A nanobody against a pyridoxamine 5'-phosphate oxidase N-terminal domain-containing protein

The surface our nanobody covers is a short helix, its flanking loops and a neighbouring strand, where hydrophobic side chains lie among charged ones. It belongs to our target, a pyridoxamine 5'-phosphate oxidase N-terminal domain-containing protein. All structures and binding effects here are computed by a model rather than measured.

Here is the target: MATDPRNPSDSYLSFWREYHMCTLTTPRPNGTPHVVAVGVTYDPEGGYARVITNKHSRKVANVLAAGPDGARVAVCQVDRRRWATLEGVAHIRTEAEAVADAVARYAERYGRTPAENPDRVVIEIALTRAMGRA

And here is the starting nanobody: EVQLVESGGGLVQPGRSLTLSCAASGFSLGGNVLTWYRQAPGKQRELVAFIWIDLTYYADSVKGRFTISRDNAKNSIYLQMNSLRPEDTALYYCAARKLLRPGSSRSKAYWGQGTQVTVSS

Folding the sequences together gives this model.
Amino acid sequence: MATDPRNPSDSYLSFWREYHMCTLTTPRPNGTPHVVAVGVTYDPEGGYARVITNKHSRKVANVLAAGPDGARVAVCQVDRRRWATLEGVAHIRTEAEAVADAVARYAERYGRTPAENPDRVVIEIALTRAMGRA
Amino acid sequence: EVQLVESGGGLVQPGRSLTLSCAASGFSLGGNVLTWYRQAPGKQRELVAFIWIDLTYYADSVKGRFTISRDNAKNSIYLQMNSLRPEDTALYYCAARKLLRPGSSRSKAYWGQGTQVTVSS
């Protein structure tokens, strides 16, 4: 079931382009999992997944708390018997260009452009593993 | 030369307060993730609090009692510790790091040497 996240099958990639809300799991500082609903965009050519969020959120604090090597995280989506998980190492991007790119990718997947938010940051996940059945 | 120097530790009775300071030299604190850690003998190092720009975070064990702050003009960060308990006894360290793009081979983090806090009757 594990595949190279830079070389997904057509059906795996298509599943990530369909409208599905996902989960994001980040580690709390004590090692316990924090899991919340998020939108995700998958960029196999770059080797990333991206989550746009507010800098004040728990998921951002969890990633920052993991330190300079980044946080080990996972995103998952499920549609009945189909499921897909992307795993990787997350860092926070704040650069205007990175945020604008992530917002554009989000709008493409979810069919709407988020309202302007000066507190928006990107959880950028350097992907290490892709799994699923799509 | 880059340095972080902690001060303000000591021996205090339970319920009292201390303010720890961490002075940075050789670099600007702006934009860095600024963190206080602590380590008690025989235990693993524990994140206590961090500040990044206007985002603050506190470990559950200290939330409501400790406050992290910074003064960019003095290039310093502070940890105000109120209502101290014996379990707060530890060597307290400050650290500073820049956010780095994923895939960087080595991130720079600067560490202080620590200041001892002992809370005892």

Residues are numbered sequentially along each chain, not by an antibody scheme. Each mutant is compared with the parent sequence, the best design so far.

1. We begin in CDR2, with asparagine in place of Asp54 and phenylalanine in place of Tyr57. Computed binding goes down sharply. In the parent sequence, Asp54 forms a salt bridge with target Lys55, and Tyr57 rests against target Pro29 and Arg58. The mutant gives up a charge and a hydroxyl, but the model cannot place it reliably, and either loss could be responsible.

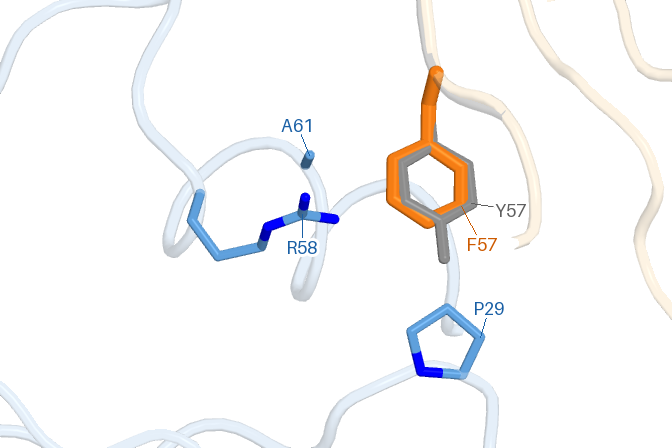
Phenylalanine (orange) in place of Tyr57 (gray), laid onto the parent's pose, with target Pro29, Arg58 and Ala61 in blue. Each close-up shows one of several predicted models, with close polar atoms joined by dashes; a bond that most other predictions lack is treated as absent in the text.

2. Next comes tyrosine in place of both Asp54 and, in CDR3, Arg97. Predicted affinity is lower. The acid that pairs with target Lys55 is gone, as is an arginine that hydrogen-bonds to the backbone of target Leu64. With no dependable structure, we cannot say what the tyrosines do instead.

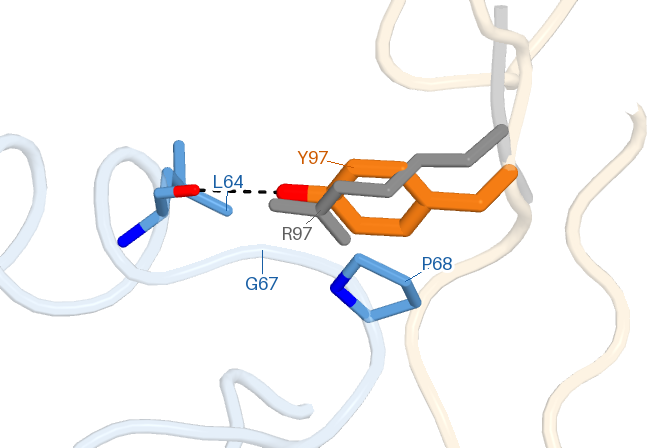
Tyrosine in place of Arg97, with target Leu64, Gly67 and Pro68.

3. Now take tyrosine in place of Arg97 alone. This is predicted to be helpful. Like arginine, tyrosine hydrogen-bonds to the target's Leu64 backbone and lies against its Gly67 and Pro68; a flat ring may fit that loop better. We carry Tyr97 forward, and can infer that the previous mutant's trouble lies at position 54.

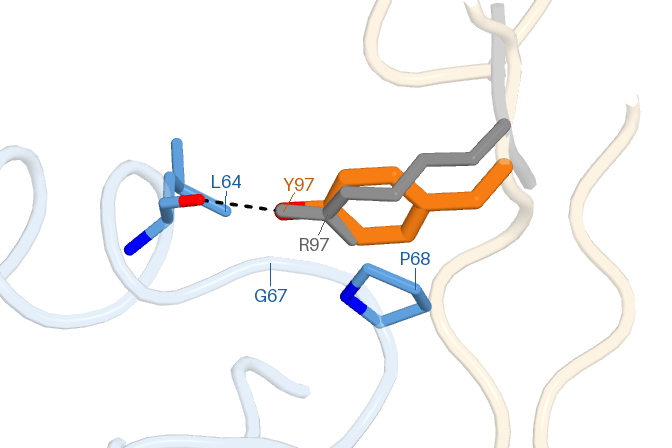
Tyrosine in place of Arg97, beside target Leu64, Gly67 and Pro68.

4. With asparagine in place of Leu55 in CDR2 and lysine in place of Arg101 in CDR3, computed binding is about the same. Position 55 trades contact with target His56 for a hydrogen bond to the backbone of target Lys55. The new lysine loses arginine's links to target Tyr48 and Glu124, but also escapes the like charge of target Arg50. These effects may cancel, and the parent sequence stays.

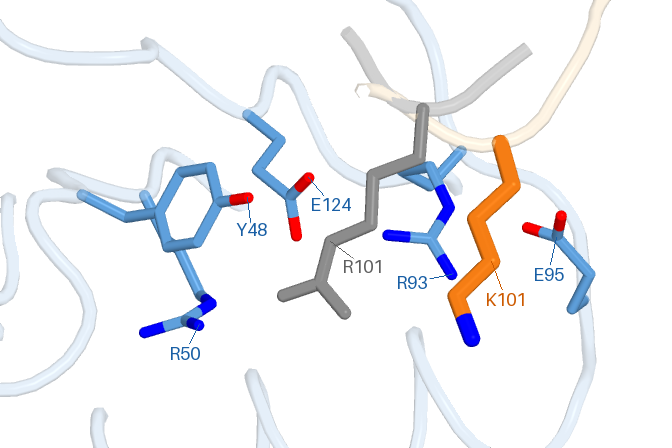
Lysine in place of Arg101, with target Tyr48, Arg50, Arg93 and Glu124.

5. Consider aspartate in place of Tyr57 and alanine in place of Ser107 in CDR3. This mutant is more likely to bind, by the model. Position 57 exchanges contact with target Pro29 for a salt bridge to Arg58 on the target's helix, while alanine gives up serine's hydrogen bond to the backbone of target Pro68. Elsewhere, binder Leu55 reaches target Ala61, and the backbone of binder Leu100 hydrogen-bonds to target His91. The charge pair is a plausible cause, though neither mutation is tested alone. We keep both.

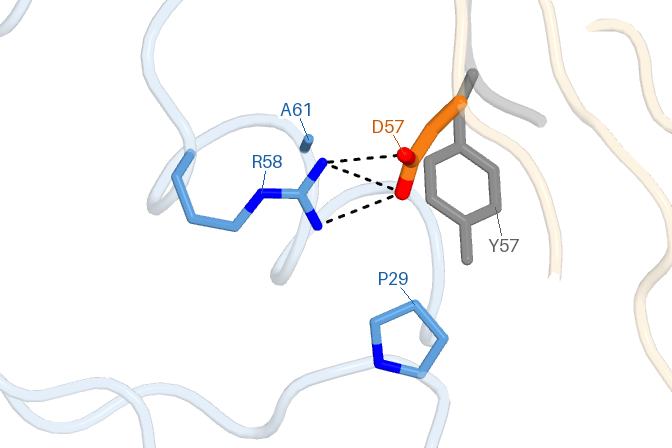
Aspartate in place of Tyr57, with target Pro29, Arg58 and Ala61.

6. Lysine in place of both Trp52, in CDR2, and Arg101 is predicted to be very harmful. The tryptophan spreads across target Lys55, Leu64, Ile92 and Thr94, whereas the mutant has no trustworthy modelled position. Since Lys101 is tolerated in mutant 4, suspicion falls on putting a flexible, charged chain where a broad ring covers partly hydrophobic surface.

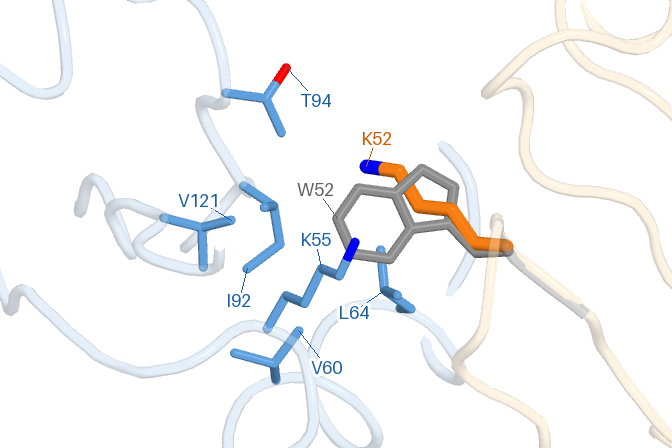
Lysine in place of Trp52, laid onto the parent's pose, with target Lys55, Leu64, Ile92 and Thr94.

7. Within CDR3, we try arginine in place of Leu100 and valine in place of Lys108. Computed binding goes up. Arg100 lies against target His91, where leucine made a backbone hydrogen bond; neither residue at 108 holds a lasting contact. Binder Arg101 shifts away from target Tyr48, Glu124 and the positive Arg93 to pair with target Glu95, while binder Pro102 and Ala107 meet target Arg93 and Pro68, respectively. The gain may therefore come from the loop resettling. Both mutations join the parent sequence.

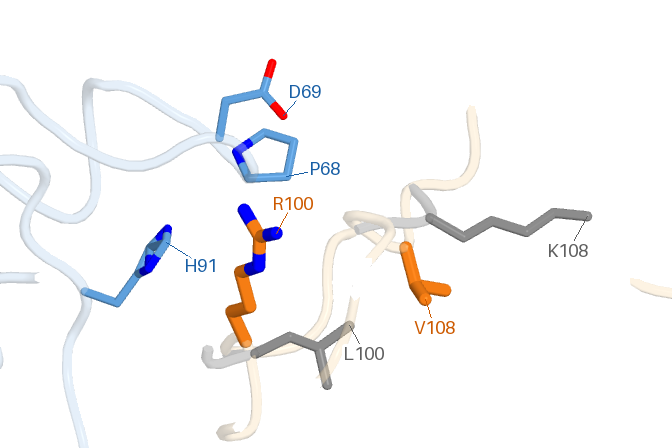
Arginine in place of Leu100 and valine in place of Lys108, with target Pro68, Asp69 and His91.

8. Phenylalanine in place of Trp52, together with isoleucine in place of Leu55, is expected to hurt. The smaller ring keeps target Leu64 and Thr94 but no longer reaches target Lys55. Position 55 moves from the target's His56 and Ala61 to its Lys55 and Leu64, apparently without making up the difference.

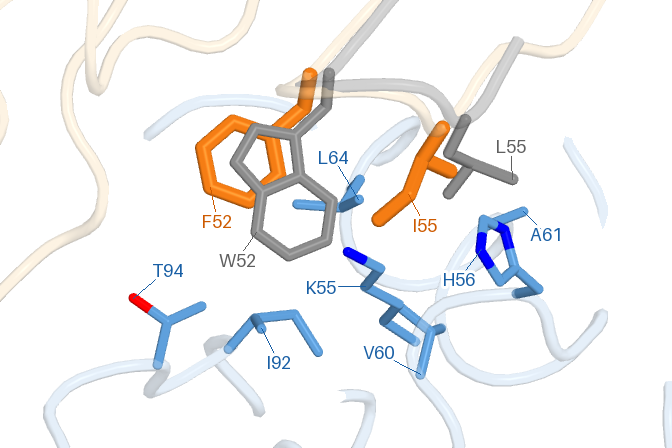
Phenylalanine in place of Trp52 and isoleucine in place of Leu55, with target Lys55, His56, Leu64 and Thr94.

9. Pair isoleucine in place of Leu55 with proline in place of Gly103 in CDR3, and predicted affinity is essentially unchanged. Isoleucine touches target Lys55 and His56, while position 103 makes no stable contact either way. Binder Asp54 loses its salt bridge, perhaps offset by a new one between binder Arg100 and target Glu124, although that arginine also nears target Arg93. Neither mutation is kept.

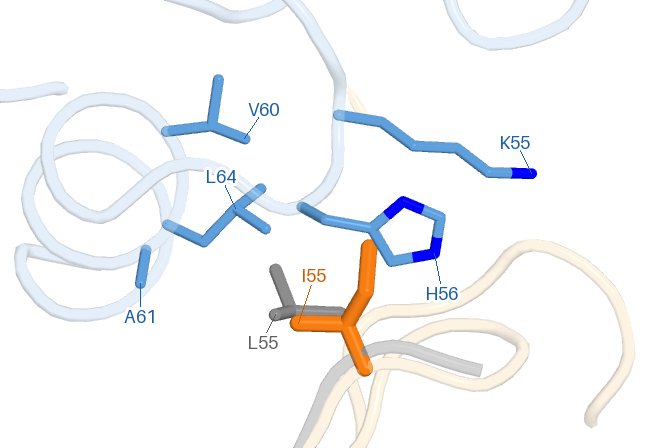
Isoleucine in place of Leu55, with target Lys55, His56 and Ala61.

10. What about glycine in place of Asp54? Predicted affinity is far lower. In the parent sequence, aspartate pairs with target Lys55 and both touches and hydrogen-bonds to target His56. Glycine has no side chain to do either job, and binder Arg101 also loses its bridge to target Glu95. This single mutation ties the loss to position 54.

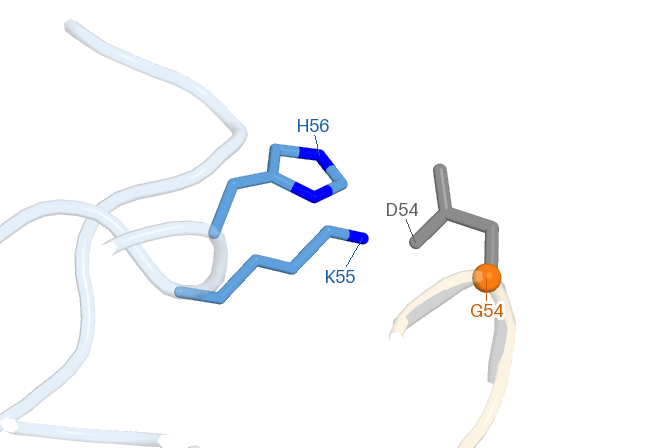
Glycine in place of Asp54, with target Lys55 and His56.

11. Combining phenylalanine in place of Trp52 with glycine in place of Asp54 sends computed binding steeply down. Both positions let go of target Lys55, and position 54 loses target His56 too. Binder Ile53 picks up contact with that lysine, including a backbone hydrogen bond, but this seems a poor substitute.

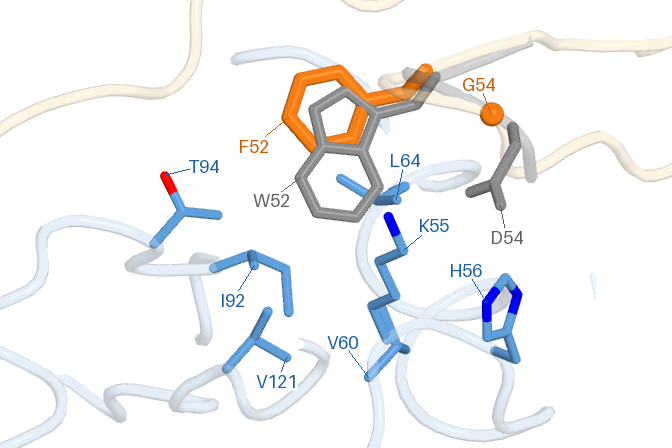
Phenylalanine in place of Trp52 and glycine in place of Asp54, with target Lys55, His56, Leu64 and Thr94.

12. On its own, phenylalanine in place of Trp52 makes the nanobody less likely to bind, by the model. The ring again falls short of target Lys55, and binder Leu55 slips off target Ala61. Being aromatic is apparently not enough here; the breadth of tryptophan's double ring seems to matter.

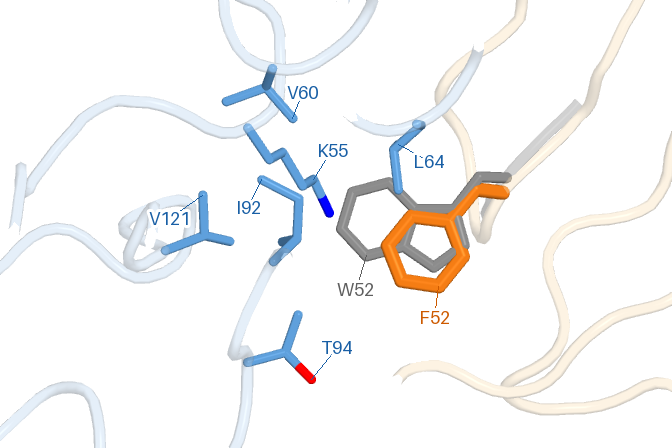
Phenylalanine in place of Trp52, with target Lys55, Leu64 and Thr94.

13. Back in CDR3, lysine in place of Leu99 with leucine in place of Ala107 is predicted to be harmful. Leu99 only grazes target Leu64, Ile92 and Thr94, while lysine forms a salt bridge with target Glu95. Position 107 stays against target Pro68. But binder Arg101 loses that same glutamate, binder Tyr97 its hydrogen bond, and binder Arg100 its contact with target His91. The new bridge seems not to repay those losses.

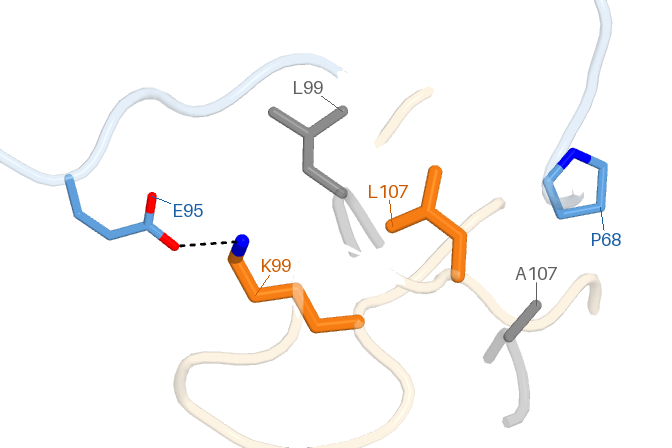
Lysine in place of Leu99 and leucine in place of Ala107, with the parent laid onto the new pose beside target Pro68 and Glu95.

14. With valine in place of Asp54 and isoleucine in place of Ala109 in CDR3, computed binding goes down. Valine cannot pair with target Lys55 and only brushes target His56, while isoleucine keeps alanine's contact with target Pro68. The binder gains contacts with target Pro29 and Asp69 but loses its bridge to target Glu95. The missing aspartate is the likelier cause.

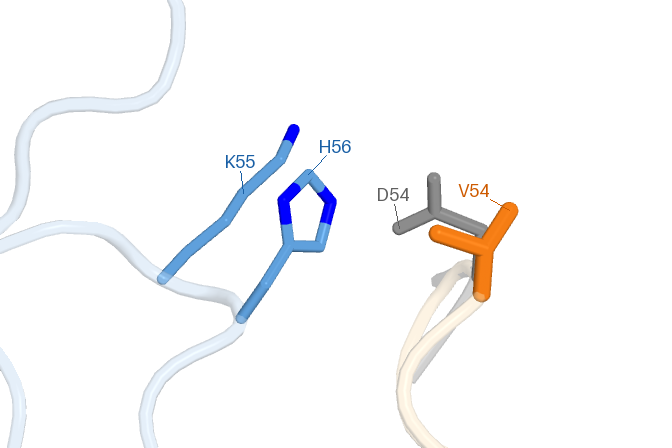
Valine in place of Asp54, with target Lys55 and His56.

15. Isoleucine in place of Leu55 with serine in place of Pro102 in CDR3 is predicted to be harmless, though no improvement. Isoleucine again meets target Lys55 and His56, and serine only skims target Arg93, where proline rested. Binder Asp54 and Arg101 both lose their salt bridges, so the contacts do not readily explain the even result. The parent sequence stays.

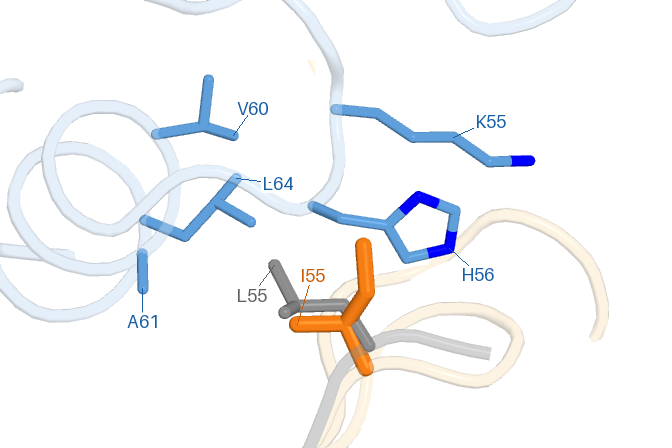
Isoleucine in place of Leu55, beside target Lys55, His56 and Ala61.

The best design overall is mutant 7, with predicted binding far above the start. It carries Asp57, Tyr97, Arg100, Ala107 and Val108.

Here is its sequence: EVQLVESGGGLVQPGRSLTLSCAASGFSLGGNVLTWYRQAPGKQRELVAFIWIDLTDYADSVKGRFTISRDNAKNSIYLQMNSLRPEDTALYYCAAYKLRRPGSSRAVAYWGQGTQVTVSS

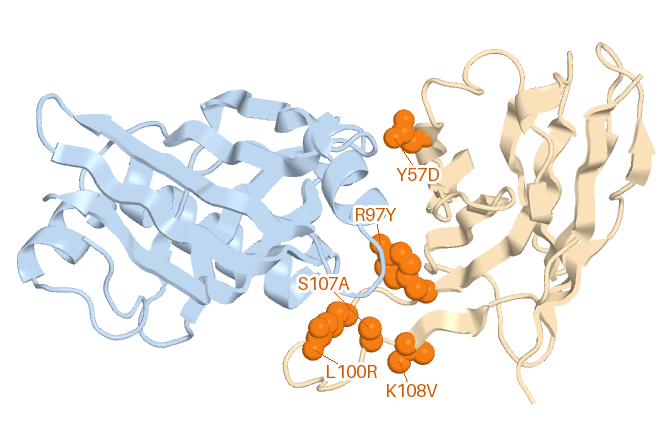
The final complex, with the target pale blue, the binder pale orange and the side chains that differ from the start as orange spheres.

So what does this target want? In CDR2, the predictions favor tryptophan at 52 over target Leu64, alongside the binder's untested Phe50, and aspartates at 54 and 57 facing target Lys55 and Arg58. Asp54 may matter as much for its hold on target His56, since its salt bridge sometimes disappears without predicted cost. Position 55 is more tolerant.

In CDR3, they favor tyrosine at 97 against target Gly67 and Pro68, and a loop that brings Arg100 to target His91 and Arg101 to target Glu95. Remember that the mutations at 57, 100, 107 and 108 are supported only in pairs. By the model, we should avoid a smaller or charged residue at 52, replacing the aspartate at 54, and adding a charge pair at the expense of contacts already in place.